User: The target is a bacterial ABM domain-containing protein: MTNTTDQIVLIVAFDPMPGRKEAFREHLFALVRAMSKEPHFVNTIVHDDLNHADRLVLYEIWSGTRERWLREEPQKPYRKTYEEGLPGLLADRIVQWMVPVAEWGSSLTAHIQGE

The starting binder is a nanobody, numbered sequentially along its chain: EVQLVESGGGVVQPGGSLRLSCAASGFPLWDRIMYWYRQAAGIERELIASIAGFGKTNYVDSVKGRFTISRDNSENTMYLQMNSLRAEDTGLYYCAKRVVVYDGPGGTGYTAEIVWGQGTLVTVSS

The two are predicted to dock like this:
Amino acid sequence: MTNTTDQIVLIVAFDPMPGRKEAFREHLFALVRAMSKEPHFVNTIVHDDLNHADRLVLYEIWSGTRERWLREEPQKPYRKTYEEGLPGLLADRIVQWMVPVAEWGSSLTAHIQGE
Amino acid sequence: EVQLVESGGGVVQPGGSLRLSCAASGFPLWDRIMYWYRQAAGIERELIASIAGFGKTNYVDSVKGRFTISRDNSENTMYLQMNSLRAEDTGLYYCAKRVVVYDGPGGTGYTAEIVWGQGTLVTVSS
């Protein structure tokens, strides 16, 4: 394969505990603000899922490999604080790992758009 | 369906060690938040440890430094290594997973439920 990108994507679905969506969102935003300063952070979009009540979905783009992410990002001190708060706020979390292949419209990945 | 089966409990002397297992079926353990609880006689189940999908672990103070969660994704099994056991560690040990049950078609709500195993008994006595 000659079309290798140096980016990865995480799609993370969060189901807050019932009645805790606003508190979880604040907790999540604190994490996102902190991680957005990391050298390998590229972009993230936080979504409400129109098909599942209170579910939040992150689309995260990072440079580098999944191996690097798993080795380095969980070790950041602010993630300890984030994870410690989850038992009272979060019912479930599902992660999908992806690699960008192509992009049209917006420039959210490393791919270059025409003018 | 989500099912959890604990094993590895037994009788051990103070200062001893045990390793508990939690075999999971119906979902992959790798990226889920999983919990260990324990229940002493006459007391409600208490959360003692958790592991997030990216390997971040948390422990209550009473077990911190003595208990360690790990998992084997190829066996879909979570473990609790218990060292330096004390009499107050005696009880039933449960692994747990939260599940979300959405309302049926036309509904907009959901509930959070807990799936438990049947428990495995740990007795620490001299």

All structures and binding outcomes here are computed predictions, not measurements.

The first round is I33L in the binder's CDR1, where isoleucine rests against target R93. Is the effect on affinity positive, negative, or null?

Model: About null, as predicted, so the start remains the incumbent, the best design so far. Leucine meets target L90 instead, apparently an even trade.

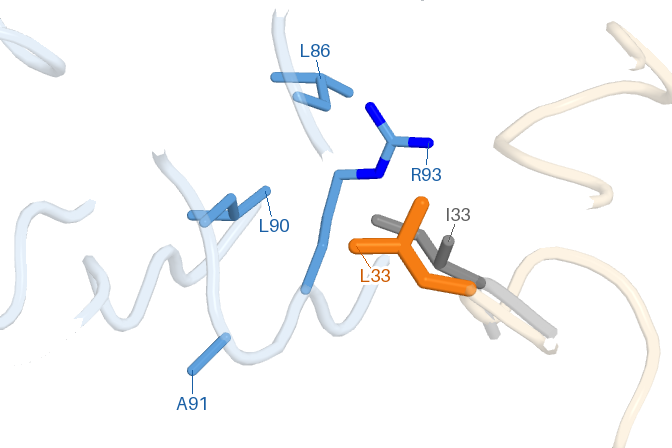
I33L, old side chain gray and new orange, with target L86, L90, A91 and R93 in blue. Each close-up shows one of several predicted models, with close polar atoms joined by dashes; some don't hold up in repeat predictions, and the text doesn't count them.

User: In CDR3, T108 grazes target A53. Is binding gained or reduced with T108Y?

Model: Neither; predicted binding is about unchanged, and the incumbent stays. Tyrosine also only grazes A53, so its ring seems to add little.

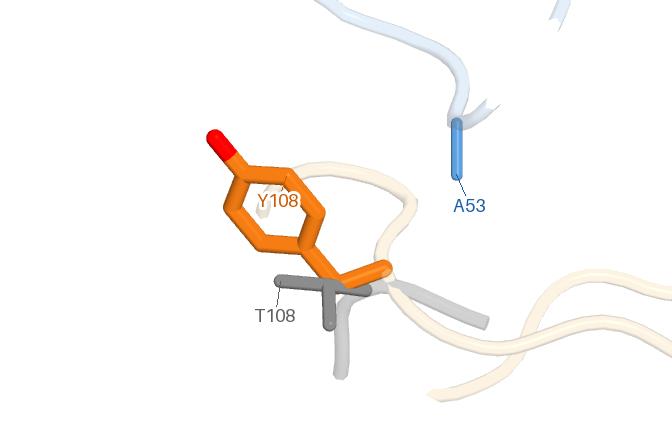
T108Y beside target A53.

User: Y35 in CDR1 lightly touches target P87 and L90. Suppose Y35F is introduced. What happens to binding?

Model: It is predicted to improve, making this the incumbent. Phenylalanine settles against target P87, while binder I33 shifts onto target L86 and L90. Dropping the hydroxyl probably suits this nonpolar patch.

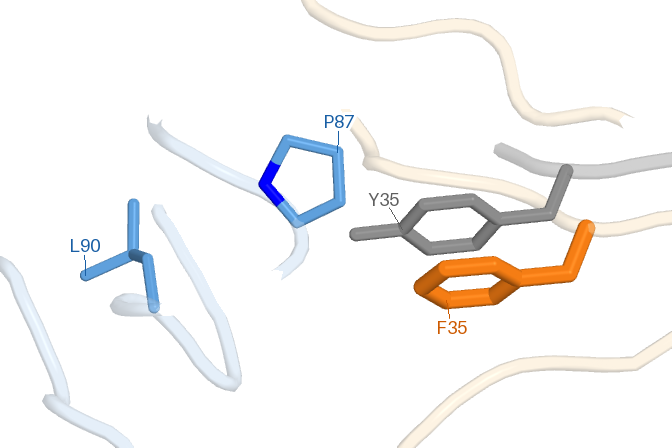
Y35F with target P87 and L90.

User: R98 in CDR3 lies against target M17 and A91 and hydrogen-bonds to the backbone of P87 and L90. Does R98Q weaken or strengthen the association?

Model: It weakens it greatly in the prediction, and no reliable bound arrangement emerges. Shorter, neutral glutamine may be unable to reproduce those bonds.

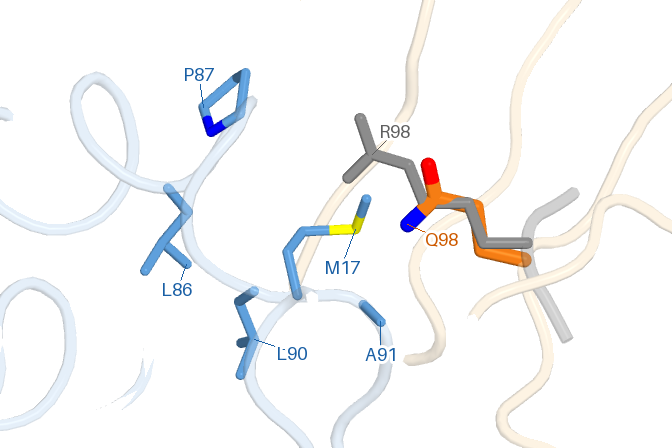
R98Q with target M17, L86, P87, L90 and A91.

User: Does R98K, keeping the charge at that site, bind less well than the incumbent?

Model: Yes, it is expected to. Lysine retains target M17, A91 and the P87 backbone bond but loses the bond to L90. Arginine's branched tip likely bridges backbone carbonyls better than a single amine.

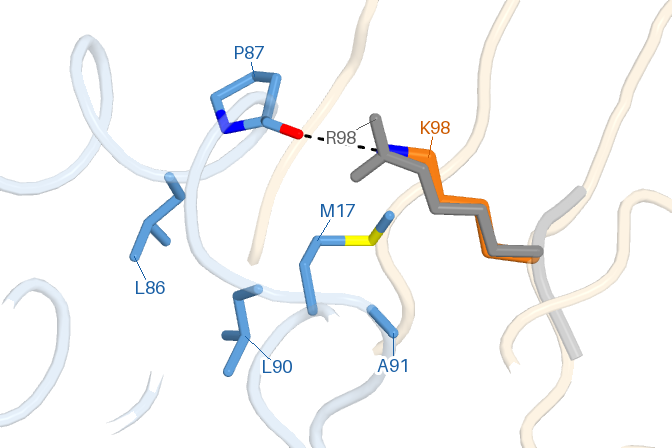
R98K with target M17, L86, P87, L90 and A91.

User: R98Y puts a ring there instead. Is its effect on affinity positive, negative, or null?

Model: Negative, as modelled, so R98 stays. Tyrosine still contacts target M17 and A91 but makes neither backbone bond, suggesting that packing alone is insufficient.

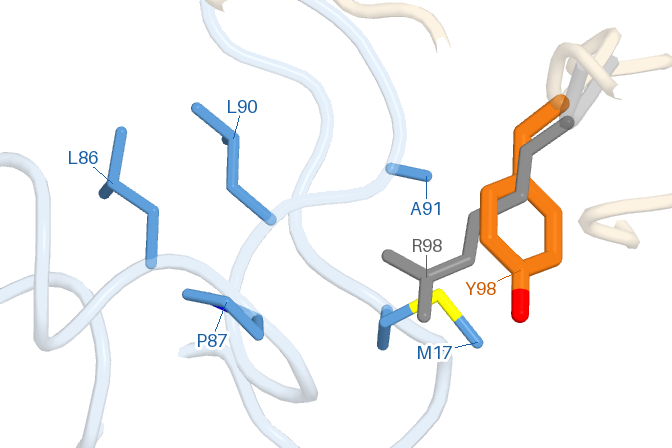
R98Y with target M17, L86, P87, L90 and A91.

User: The backbone of G53 in CDR2 hydrogen-bonds to target E83. Is binding gained or reduced with G53K?

Model: Predicted binding is sharply reduced, and the binder cannot be placed with confidence. Lysine may not fit, or the loop may need glycine's backbone freedom.

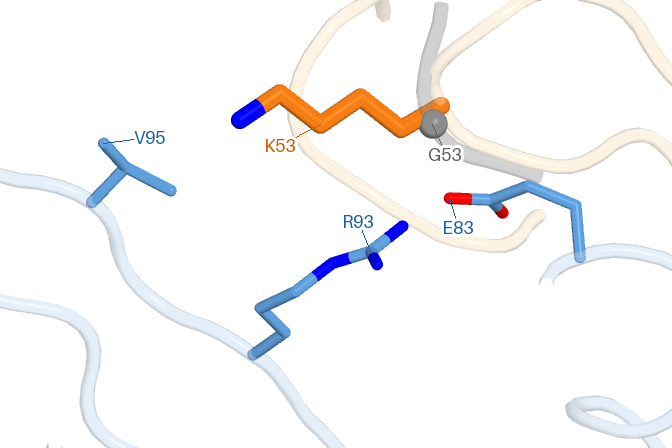
G53K with target E83, R93 and V95.

User: Binder F35 sits on target P87, and binder N58 brushes target E84 and P87. Suppose F35Y and N58V are introduced together. What happens?

Model: Binding is predicted to weaken, so neither is kept. Valine contacts target E83 and E84, but tyrosine leaves P87, and binder G53 loses its bond to E83. The restored hydroxyl plausibly contributes, given the Y35F result, though valine's own effect is unknown.

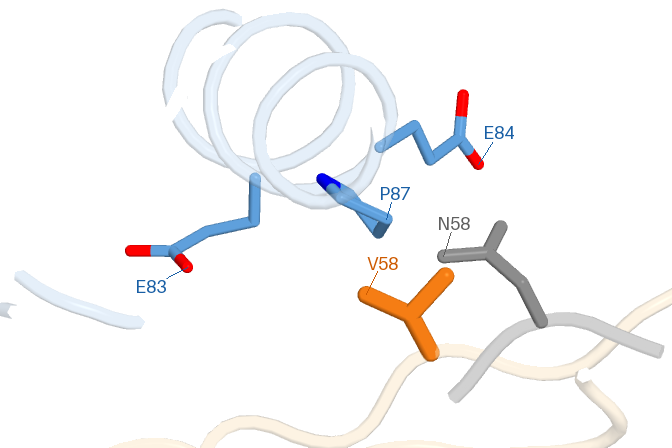
N58V with target E83, E84 and P87.

User: Y102 in CDR3 contacts target D15 and H52, hydrogen-bonding to D15. Does Y102S weaken or strengthen the association?

Model: It weakens the modelled association. Serine makes no lasting target contact, probably because its hydroxyl cannot reach as far as tyrosine's.

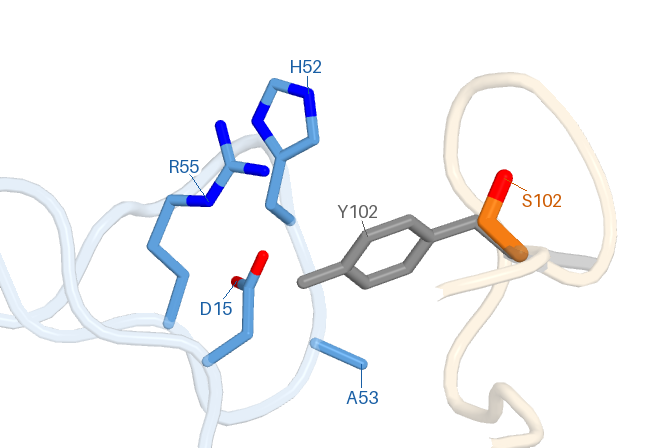
Y102S with target D15, H52, A53 and R55.

User: Binder W30 skims target V95 and W97. K56 in CDR2 lies against target K80, E83 and E84, forming a salt bridge with E84. With W30F and K56Y, does the variant bind less well than the incumbent?

Model: No, it is predicted to bind better, and both replacements carry forward. F30 has no steady contact here, while Y56 rests on target K80 and E83 and hydrogen-bonds to the P74 backbone. The ring may suit this helical surface, but neither replacement can be credited alone.

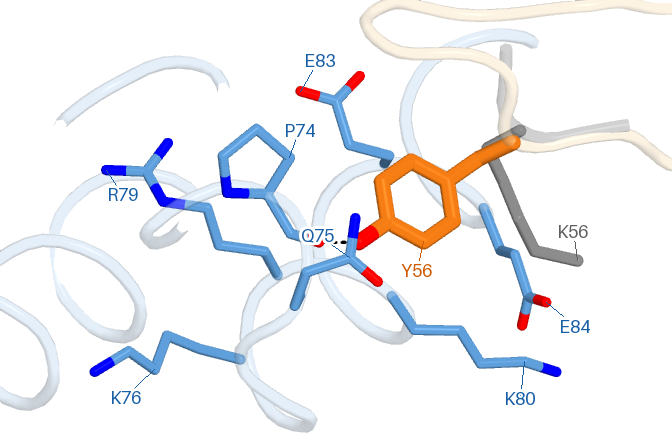
K56Y with target P74, Q75, K76, R79, K80, E83 and E84.

User: Binder R98 still bonds to the target backbone at P87 and L90. Is the effect of R98N on affinity positive, negative, or null?

Model: Negative, by prediction. Asparagine keeps only the contact with target A91 and is presumably too short to reach those carbonyls.

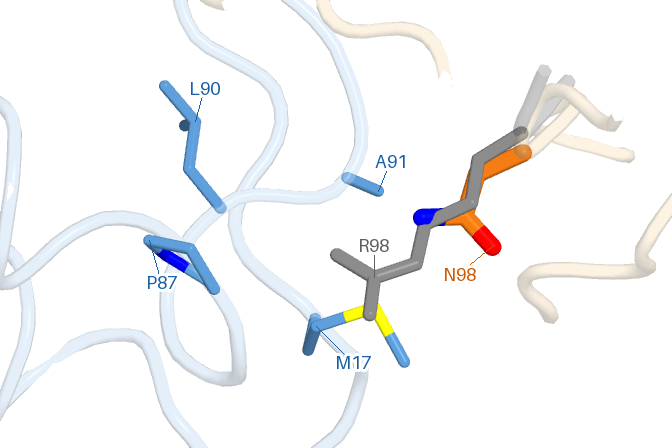
R98N with target M17, P87, L90 and A91.

User: D31 in CDR1 touches target V95, and its backbone hydrogen-bonds to target R93. Is binding gained or reduced with D31F?

Model: Gained, as computed, giving a new incumbent. Phenylalanine keeps the backbone bond and nestles against target W69, R93 and V95. This largely nonpolar surface likely prefers a ring to a carboxylate.

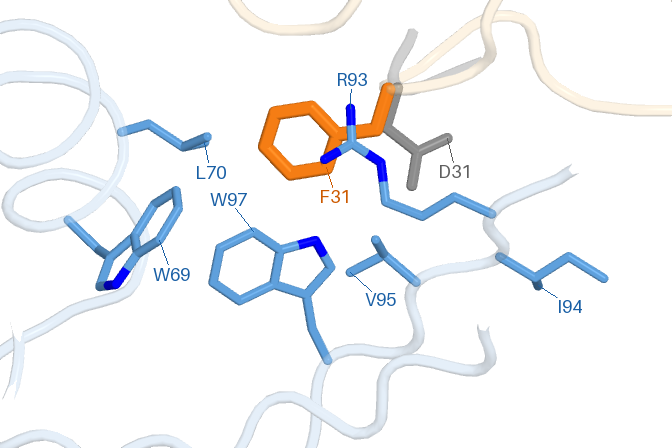
D31F with target W69, L70, R93, I94, V95 and W97.

User: R32 in CDR1 forms a salt bridge with target D92 and hydrogen-bonds to the R93 backbone. Suppose R32F is introduced. What happens?

Model: Binding is expected to weaken greatly. Phenylalanine lies against target D92 but makes neither polar interaction, probably leaving that charge poorly satisfied.

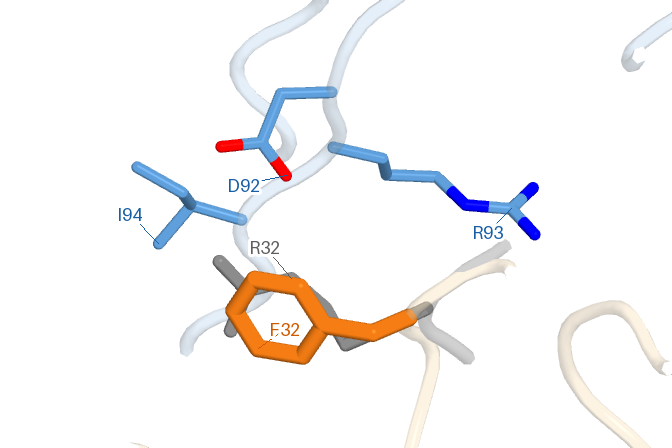
R32F with target D92, R93 and I94.

User: Binder R98 grips the target backbone at P87 and L90, while binder T111 just reaches target P18. Do R98D and T111M together weaken or strengthen the association?

Model: They weaken it severely in the prediction, leaving no trustworthy placement. Aspartate's side chain cannot donate arginine's hydrogen bonds, making it the likelier cause, though the replacements are not separated.

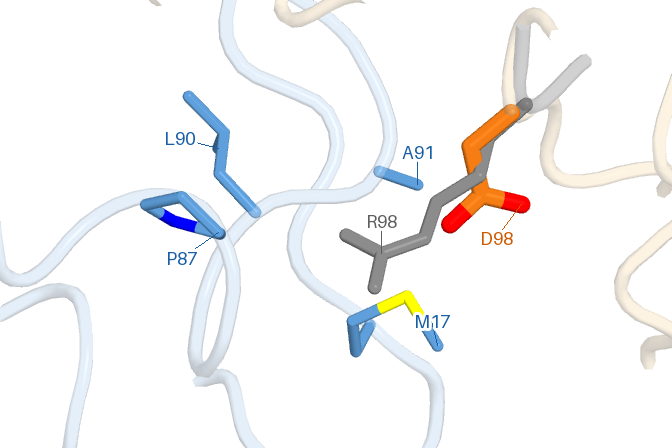
R98D, laid onto the earlier design's pose, with target M17, P87, L90 and A91.

User: Returning to binder R32, which engages target D92 and R93, does R32N bind less well than the incumbent?

Model: Yes, less well by prediction, so R32 stays. Asparagine only brushes those residues. The loss is milder than with phenylalanine, but polarity seemingly cannot substitute for arginine's charge and reach.

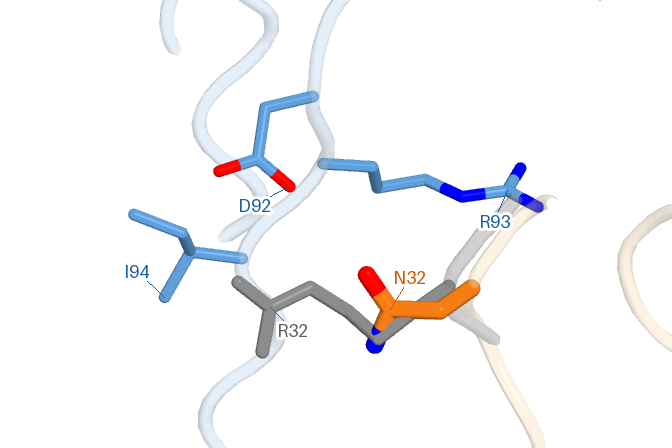
R32N with target D92, R93 and I94.

User: G106 in CDR3 has no consistent target contact. Is the effect of G106Q on affinity positive, negative, or null?

Model: Essentially null, as modelled, and the incumbent stands. Glutamine scarcely reaches target N51, likely too peripheral a contact to matter.

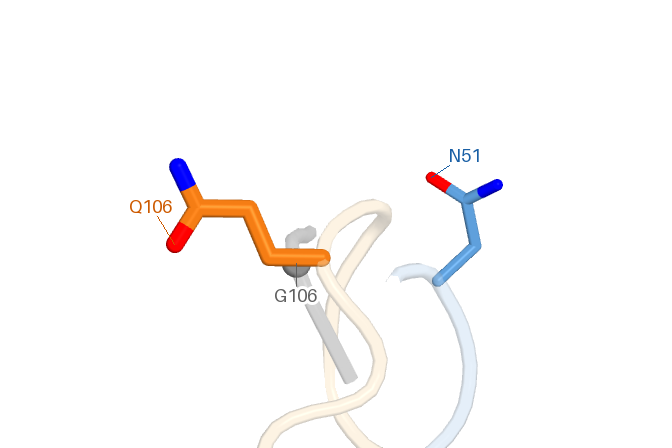
G106Q beside target N51.

User: Which design is best overall?

Model: The one carrying W30F, D31F, Y35F and K56Y, with a confidently modelled interface and far better predicted binding than the start: EVQLVESGGGVVQPGGSLRLSCAASGFPLFFRIMFWYRQAAGIERELIASIAGFGYTNYVDSVKGRFTISRDNSENTMYLQMNSLRAEDTGLYYCAKRVVVYDGPGGTGYTAEIVWGQGTLVTVSS

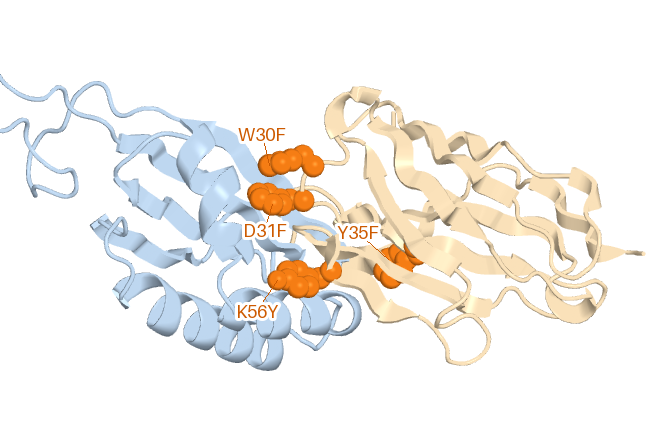
The whole complex, target pale blue and binder pale orange, with W30F, D31F, Y35F and K56Y as orange spheres.

User: What does this target want from a binder?

Model: The predictions favor long polar anchors combined with nonpolar packing. The anchors are arginine at binder position 98, bridging the target backbone at P87 and L90, arginine at 32, pairing with target D92, and tyrosine at 102, reaching target D15. Binder K97 also pairs with D92, and binder Y110 bonds to target P16 and D54, though neither is varied here.

For packing, they favor phenylalanine at binder position 31 against target W69 and V95, and phenylalanine at 35 with an aliphatic residue at 33 around target P87 and L90. Binder F30 and Y56 are favored as a pair; in the final model, F30 meets target L70 and W97, and Y56 lies along target R79, K80, E83 and E84.

They disfavor replacing either anchoring arginine, shortening binder Y102 to serine, restoring the hydroxyl at 35, or putting lysine in place of binder G53. The larger side chains tried at binder positions 106 and 108 bring no clear predicted benefit.